# Substitutions in a nanobody designed against a tRNA deaminase

The target was tRNA(adenine(34)) deaminase from Alphaproteobacteria.

Target sequence: MKDHPDQPTAAETAVMNDLIDRARAEADTGGKAGIAAAVMRGDILLARGMNEVHLDHDPTRHAEIVALSAATRALKDPSLDGCTLLTTLQPCEMCLAAMRFAGIARVIYAAGRPDVPTDKYFAFPGLNIPDFREADHKDFTAIGGLCDHRILDIYAAKDD

Starting nanobody, numbered sequentially along the chain: QVQLQESGGGLVQPGGSLRLSCAASGGTIGSYAMSWVRQAPGEGREWVSSISSDGRSKFYADSVKGRFTIARDNVKNTLYLLMDSLKSDDTAVYYCAKQDRTEEILLLPHWGQGTQVTVSS

Co-folded model of the target and the binder:
């Protein structure tokens, strides 16, 4: 890794705490572990997303995908270069690829892969962020553990 | 509770210029990122431009890059949008917004009636 990642900003931390609140609220009402994501540019919140797999009957509608799509529509631009993806759970393989297609080189997450049932949340248990960095031949910033104490219980549990 | 009042709109010919102002009262805007959004008749809201609290980072929609300049004066508690090379597509009501909560940019409340910009030949 060429440069150390920057620390999360106060605005990013505030948005993460809001995402955690939303993910917990989803878990309380729906009986499923909630996942929430957002796209930011500087201190501006461009869009949020919640997992919509069941609402849209579409297995690709992870919170990150929902947030990426909403952000590009808000900007009327398929590129999110210079933006940061925030999510309550480490992005899976699909979402890592999607953020790279959008040009995002910085992701911040709360709960990390080591602390959750990997087979429940990741389709390719043998792949992780370092594998994507190696395959990409470029570096991107990934910062995990932000406010994770507030949400690990709903992801570490056996709930669907 | 901060009140925002937009002004400076008007009728201009294509190619003309306008300077919009957003005066804040009842609280300071100096600690917040600020934005301009617009809404043309029959259309949804469109993000136009944003500026960081210290004014060092400025962002523009592709449709206005190179023609519009966002600026702020935190001493006067005022946000500006300098609009040059105006086109008919810029016709809209323009609103300013304060990023004072974890809310999406197009969903932030606007606290005034906005200011009408009309570009017609």
């Amino acid at each position: 890794m060429k440069d150390h990642p920057d620390q999360p900003t106060a605005a990013e931390t505030a948005v993460m705490n809001d995402l955690i609140d939303r993910a917990r609220a989803e878990a309380d009402t729906g009986g499923k572990a909630g996942i929430a994501a957002a796209v930011m540019r500087g201190d501006i919140l461009l869009a949020r997303g919640m997992n919509e797999v069941h609402l849209d009957h579409d297995p690709t509608r992870h919170a990150e995908i929902v947030a990426l799509s909403a952000a590009t529509r808000a900007l009327k631009d398929p590129s999110l270069d210079g933006c940061t993806l925030l999510t309550t759970l480490q992005p899976c393989e699909m979402c890592l690829a999607a953020m790279r297609f959008a040009g995002i080189a910085r992701v911040i997450y709360a709960a990390g892969r080591p602390d959750v049932p990997t087979d429940k949340y990741f389709a390719f248990p043998g792949l992780n962020i370092p594998d994507f960095r190696e395959a990409d031949h470029k570096d991107f910033t990934a910062i995990g553990g932000l406010c994770d104490h507030r949400i690990l219980d709903i992801y570490a549990a056996k709930d669907d | 509770q901060v009140q925002l009042q937009e002004s400076g709109g008007g009728l201009v010919q294509p190619g003309g210029s306008l300077r919009l102002s957003c005066a804040a009262s009842g609280g300071t805007i100096g600690s917040y990122a600020m934005s301009w959004v617009r809404q043309a008749p029959g259309e949804g809201r469109e993000w136009v431009s944003s500026i960081s609290s210290d004014g060092r980072s400025k962002f523009y929609a592709d449709s206005v890059k190179g023609r519009f300049t966002i600026a702020r004066d935190n001493v006067k508690n005022t946000l500006y949008l300098l609009m040059d090379s105006l086109k008919s597509d810029d016709t809209a009501v323009y609103y300013c917004a304060k990023q004072d909560r974890t809310e999406e940019i197009l969903l932030l409340p606007h606290w005034g009636q906005g200011t009408q910009v009309t570009v017609s030949s």

All structures and binding changes were computed predictions, not measurements.

Variant 1. The binder received lysine in place of Ala33, proline in place of Glu104 and tryptophan in place of Leu106. Ala33, in CDR1, had grazed target Asp43 and Ile44. In CDR3, Glu104 had lain against target Ala47 and Arg48, hydrogen-bonding to the latter's backbone, and Leu106 against target Ala74. Predicted affinity worsened greatly relative to the start. No reliable pose emerged, and no single substitution could be blamed.

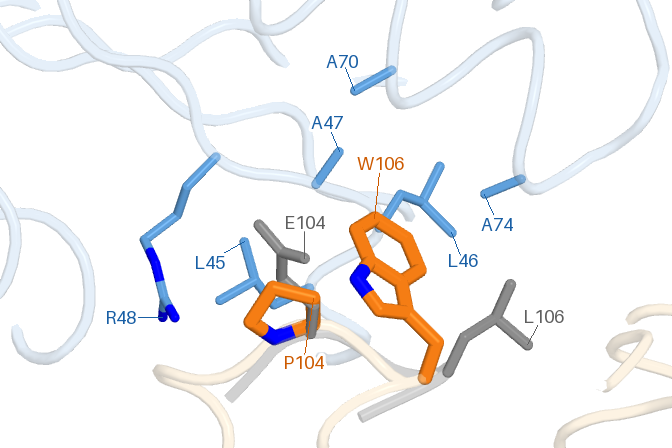
Proline at 104 and tryptophan at 106, overlaid on the earlier pose near target Leu45 to Arg48, Ala70 and Ala74, with old side chains gray, new ones orange and target residues blue. Only one of the repeated predictions is pictured each time, with dashes for its possible hydrogen bonds; the text follows the consensus of the predictions, so the two can differ.

Variant 2. Aspartate in place of Glu104 shortened the side chain lying against target Ala47 and Arg48. Predicted affinity after this substitution was sharply reduced. The binder could not be placed with confidence. Aspartate may have held its charge too close to the largely nonpolar target strand.

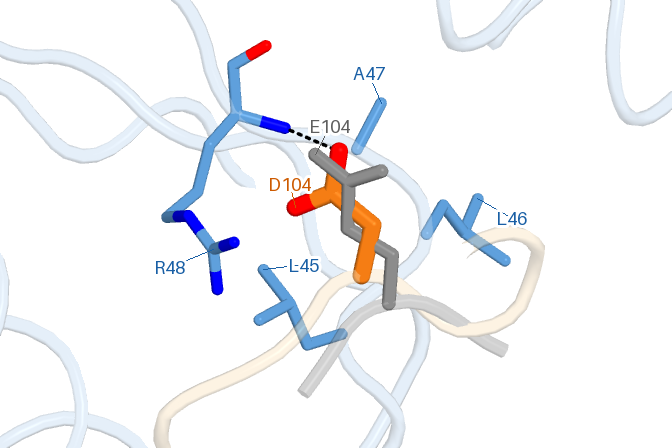
Aspartate in place of Glu104, with target Leu45 to Arg48.

Variant 3. This variant combined tyrosine in place of Ser35, isoleucine in place of Gln99 and arginine in place of Glu104. Ser35 (CDR1) had brushed target Ile44, Gln99 (CDR3) had skimmed target Asp43 to Leu45, and Glu104 had met target Ala47 and Arg48. For predicted binding, the combination was very harmful. Its pose was uncertain. Repulsion from target Arg48 was one possible cause, but was not isolated.

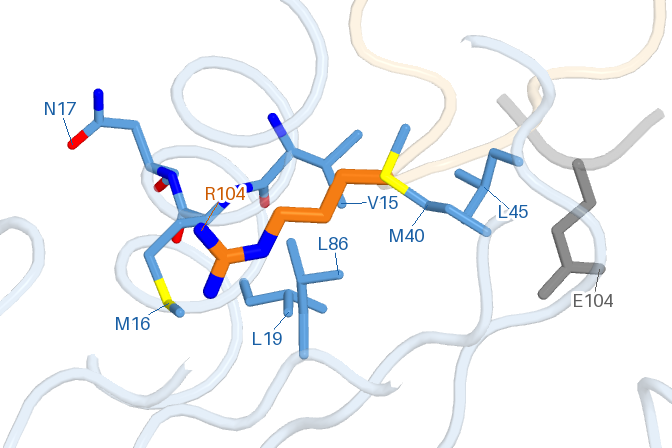
Arginine in place of Glu104, overlaid on the earlier pose, with target residues including Val15, Leu19 and Leu45.

Variant 4. Glutamate was put in place of Ser35, which had made only faint contact with target Ile44. The variant was predicted to bind far worse than the start. No dependable pose was found, perhaps because a longer, charged side chain fitted poorly beside that hydrophobic residue.

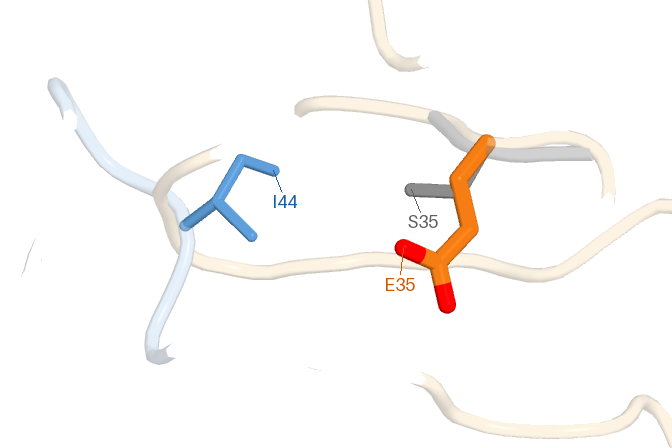
Glutamate in place of Ser35, overlaid on the earlier pose, with target Ile44.

Variant 5. Isoleucine in place of Thr102 altered a CDR3 residue that had rested on target helix residues Ala14, Val15 and Asp18 and hydrogen-bonded through its backbone to target Arg48. Modelled affinity fell steeply. The pose was unresolved, and the site may have favored threonine's smaller size or its hydroxyl.

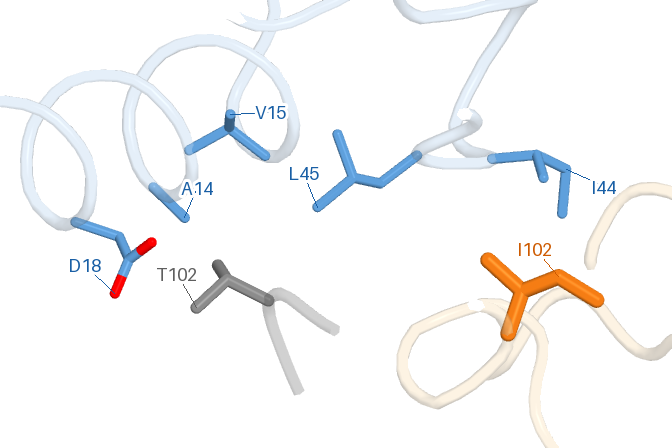
Isoleucine in place of Thr102, overlaid on the earlier pose, with target Ala14, Val15, Asp18, Ile44 and Leu45.

Variant 6. Valine in place of Glu103 removed a CDR3 charge that had only grazed target Leu45 and Arg48. Predicted affinity after the substitution improved, and this became the running best. Valine touched the same residues just as lightly. However, binder Glu104 exchanged its hydrogen bond to the backbone of target Arg48 for a salt bridge with that residue and gained contact with target Leu46, while binder Thr102 left target Ala14 and Val15. Removing one of two adjacent acids may have let the other pair with the arginine.

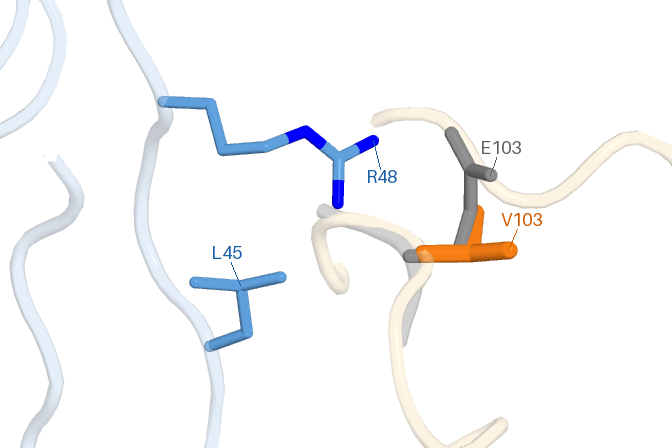
Valine in place of Glu103, with target Leu45 and Arg48.

Variant 7. With Val103 retained, threonine was put in place of Glu104, which had lain along target Leu45 to Ala47 and paired with target Arg48. For predicted binding, the substitution was harmful, and it was not kept. Threonine preserved the strand packing but lost the salt bridge, a likely cause of the decline. Binder Ile105 gained contact with target Leu46, and binder Trp47 lost contact with target Arg41.

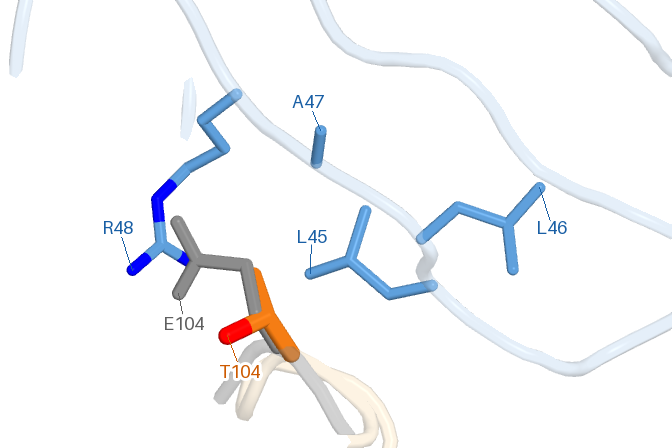
Threonine in place of Glu104, with target Leu45 to Arg48.

Variant 8. The binder took phenylalanine in place of both Ser35 and Thr102, and methionine in place of Gln99. Gln99 and, faintly, Ser35 had touched target Ile44, while Thr102 had engaged target Asp18 and Arg48. The variant was expected to bind much worse than the running best. It had no reliable pose, possibly because the combined bulk crowded the interface.

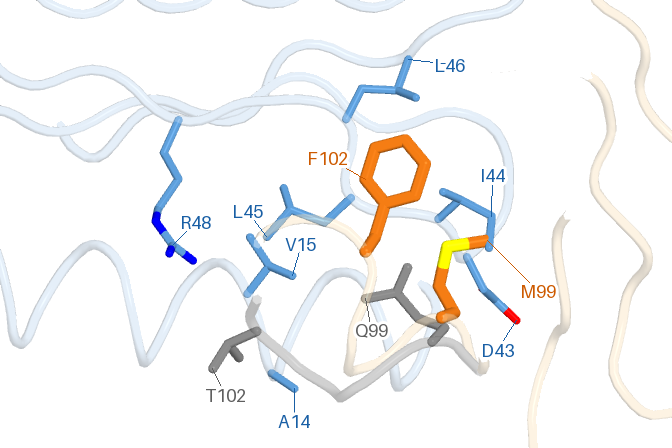
Methionine at 99 and phenylalanine at 102, overlaid on the earlier pose, with target Ala14, Val15, Asp43 to Leu46 and Arg48.

Variant 9. Tyrosine in place of Ser57 came with glutamate in place of Val103 and threonine in place of Glu104. Ser57, in CDR2, had lacked a stable contact, Val103 had brushed target Leu45 and Arg48, and Glu104 had packed along the target strand and paired with its Arg48. Predicted affinity improved, and all three substitutions entered the running best. In a shifted pose, Tyr57 hydrogen-bonded to target Asp3 and covered target Arg41 and Gly42, Thr104 lay along target Leu45 to Arg48, and Glu103 remained peripheral. Binder Ala33 and Ser53 engaged target Asp43, and binder Ser52 met target Ile44. Binder Asp62 escaped the like charge of target Asp77, although binder Trp47 and Phe59 lost target Arg41 and Gly42, respectively. Broader CDR2 contact may have outweighed the lost salt bridge, but no substitution could be credited alone.

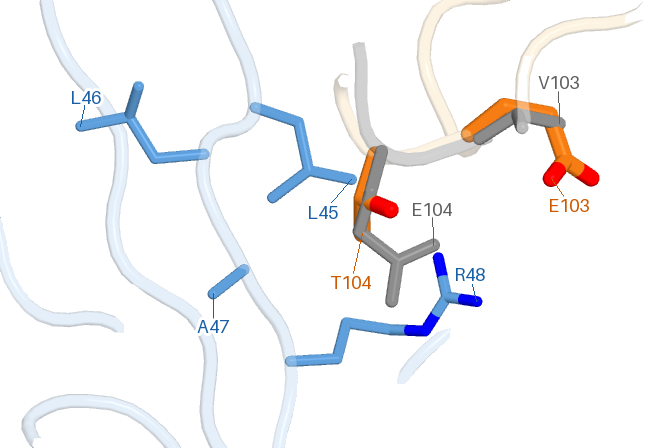
Glutamate at 103 and threonine at 104, with target Leu45 to Arg48.

Variant 10. Glutamate in place of Ile51 changed a CDR2 residue in marginal contact with target Ile44. Computed affinity after the substitution was reduced. The glutamate found no lasting partner. Despite some new contacts elsewhere, binder Ser52 and Tyr57 lost their packing, and binder Asp62 again approached target Asp77. The isoleucine may have supported the shape of CDR2.

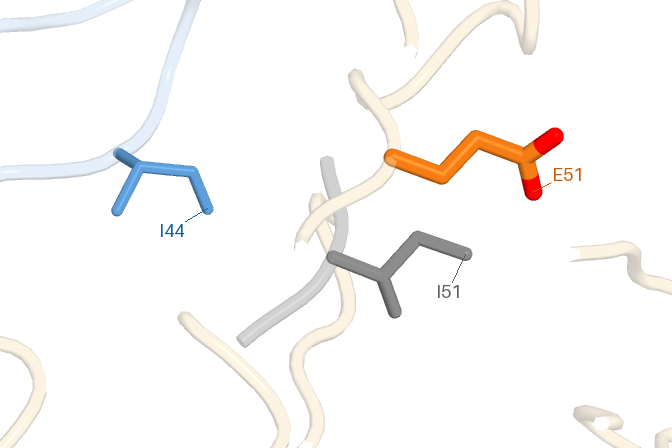
Glutamate in place of Ile51, with target Ile44.

Variant 11. CDR2 received phenylalanine in place of Ser50, valine in place of Arg56 and glutamine in place of Tyr57. Ser50 had rested on target Ile44, Arg56 had formed a salt bridge with target Asp3, and Tyr57 had contacted target Asp3, Arg41 and Gly42. For modelled binding, the set was severely damaging. No trustworthy pose remained, and either crowding or lost contacts could have contributed.

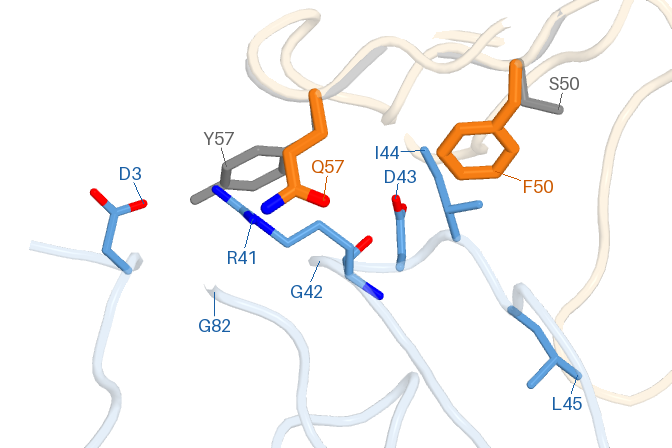
Phenylalanine at 50 and glutamine at 57, overlaid on the earlier pose, with target Asp3, Arg41 to Leu45 and Gly82.

Variant 12. Histidine was put in place of Arg56, the salt-bridge partner of target Asp3. The variant was predicted to bind far more weakly than the running best. Histidine made no persistent target contact. Being shorter and mostly neutral, it probably lacked the reach and charge to hold the aspartate.

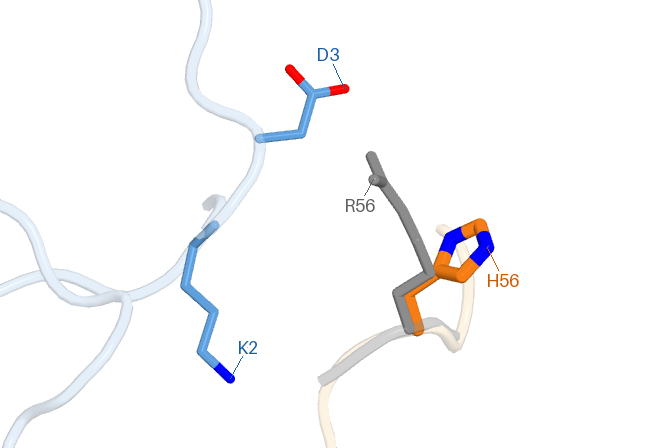
Histidine in place of Arg56, with target Lys2 and Asp3.

Variant 13. This variant carried proline in place of Ser31, threonine in place of Tyr57 and serine in place of Thr104. Ser31 (CDR1) had grazed target Asp43, Tyr57 had met target Asp3, Arg41 and Gly42, and Thr104 had lined target Leu45 to Arg48. Predicted affinity worsened greatly. The binder's placement was uncertain. Smaller side chains or a stiffened CDR1 might have been responsible.

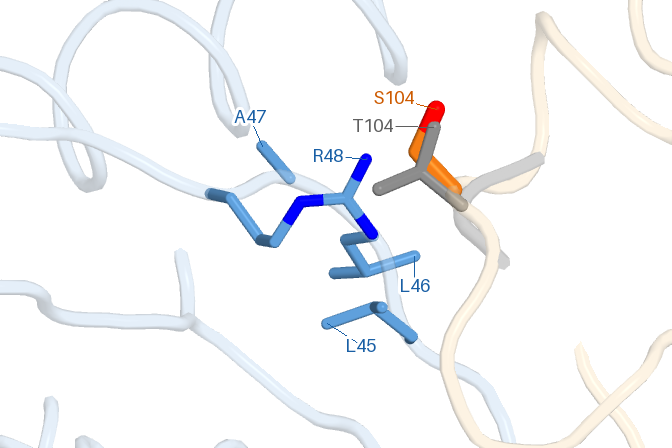
Serine in place of Thr104, with target Leu45 to Arg48.

Variant 14. Serine in place of Tyr57 was combined with glutamate in place of Gln99 and leucine in place of Arg101. Tyr57 had touched target Asp3, Arg41 and Gly42, Gln99 had hydrogen-bonded to the backbone of target Leu45, and Arg101 (CDR3) had leaned on target Ala14. Expected affinity after these substitutions was much reduced. No reliable pose resulted, and since each altered a contact residue, the cause could not be assigned.

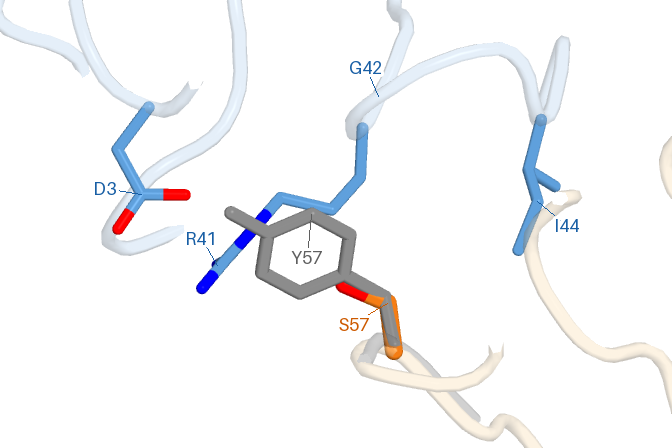
Serine in place of Tyr57, overlaid on the earlier pose, with target Asp3, Arg41, Gly42 and Ile44.

Variant 15. Tryptophan was put in place of Ala33, which had sat against target Asp43 and Ile44. For predicted binding, this was highly detrimental. The complex could not be modelled confidently, probably because an indole ring did not fit the space occupied by a methyl group.

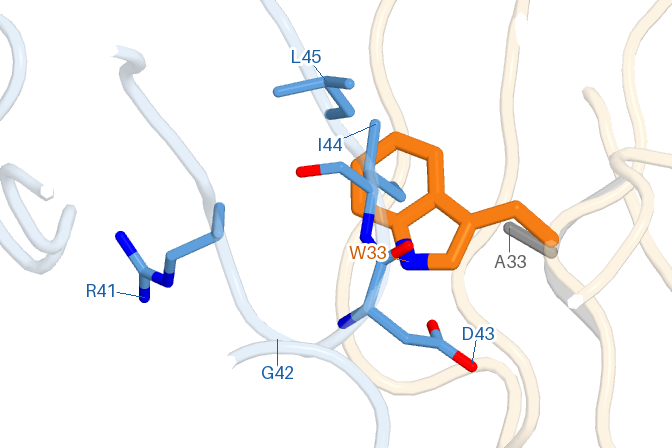
Tryptophan in place of Ala33, overlaid on the earlier pose, with target Arg41 to Leu45.

Variant 16. Methionine in place of Arg101 neutralized a side chain that had rested on target Ala14. The variant was predicted to bind far worse. Methionine reached target Ala11 and Val15 instead, while binder Phe59 and Asp62 lost target Leu75 and Lys76, respectively. These distant losses suggested loosening elsewhere in the interface, though the local contacts did not explain so large a drop.

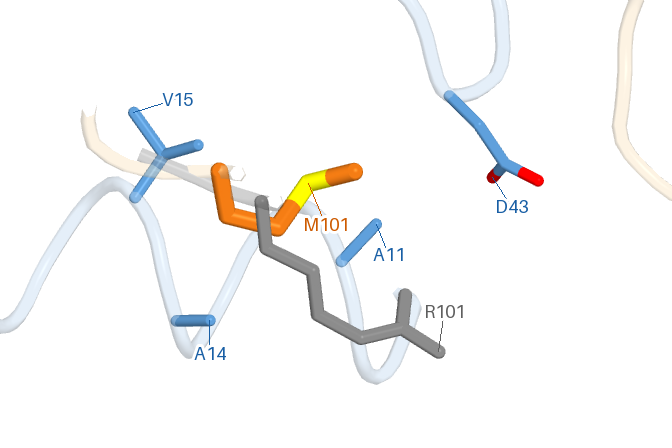
Methionine in place of Arg101, with target Ala11, Ala14, Val15 and Asp43.

Variant 17. Asparagine in place of Leu107 changed a CDR3 residue that had only brushed target Arg48. Predicted affinity improved, and the substitution joined the running best. Asparagine made no stable target contact, so the contacts did not explain the gain. A polar residue may simply have suited this part of the loop.

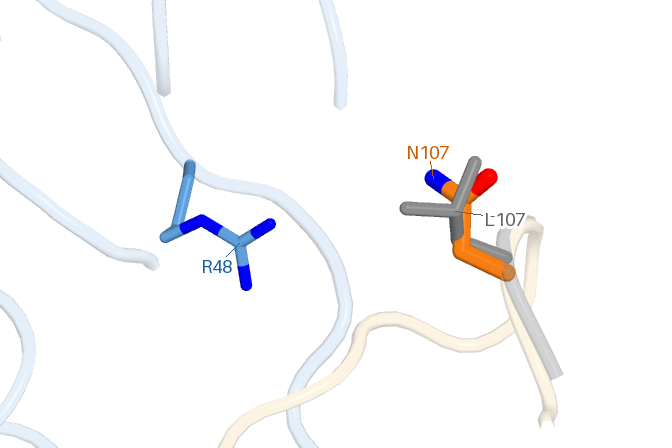
Asparagine in place of Leu107, with target Arg48.

Variant 18. Asparagine was put in place of Ser52, a CDR2 residue lying against target Ile44. Modelled affinity after the substitution was reduced, and serine was retained. Asparagine kept the same contact, leaving the reason unclear, although its larger amide may have fitted less well beside the isoleucine.

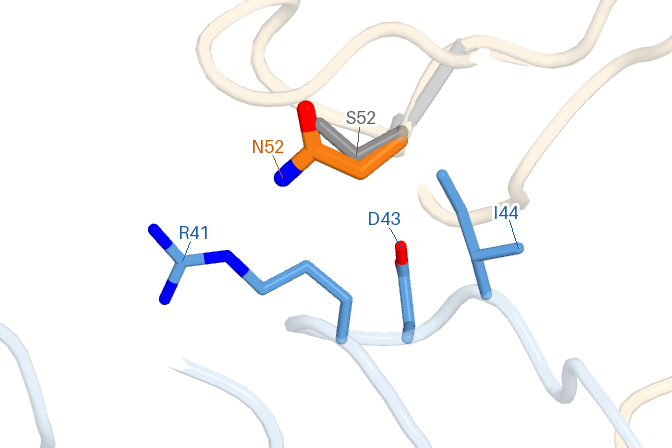
Asparagine in place of Ser52, with target Arg41, Asp43 and Ile44.

Variant 17 was the best overall. It differed from the start by Tyr57, Thr104 and Asn107, had a confidently modelled interface, and was predicted to bind far better.

Final sequence: QVQLQESGGGLVQPGGSLRLSCAASGGTIGSYAMSWVRQAPGEGREWVSSISSDGRYKFYADSVKGRFTIARDNVKNTLYLLMDSLKSDDTAVYYCAKQDRTETILNLPHWGQGTQVTVSS

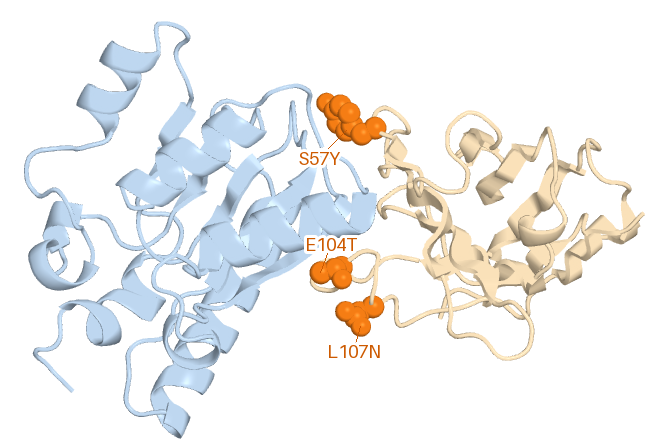
The final complex, with the target pale blue, the binder pale orange and side chains that differ from the start as orange spheres.

The predictions favored a binder built around the target strand from Ile44 to Arg48. In CDR3, Thr104 lined this strand, Ile105 paired backbones with target Leu45, and Glu103 formed a salt bridge with target Arg48. Binder Arg101 and Thr102 met the neighboring target helix, and neither tolerated the hydrophobic replacement tried. Small binder side chains at 33, 50 and 52 accommodated target Ile44. Aromatic or aliphatic ones, binder Trp47, Phe59 and Leu106, together covered target Ile44, Leu46, Ala74 and Leu75.

The predictions also favored a long, positive side chain at binder position 56 for target Asp3, and binder Lys65 made a similar pairing with target Asp77. Tyrosine at 57 appeared to suit target Arg41 and Gly42, though it was only tested in combinations. Away from direct contact, isoleucine was preferred at binder position 51 and polar asparagine at 107. The predictions disfavored added bulk at 33 or 52, glutamate at 35 or 51, and aspartate at 104.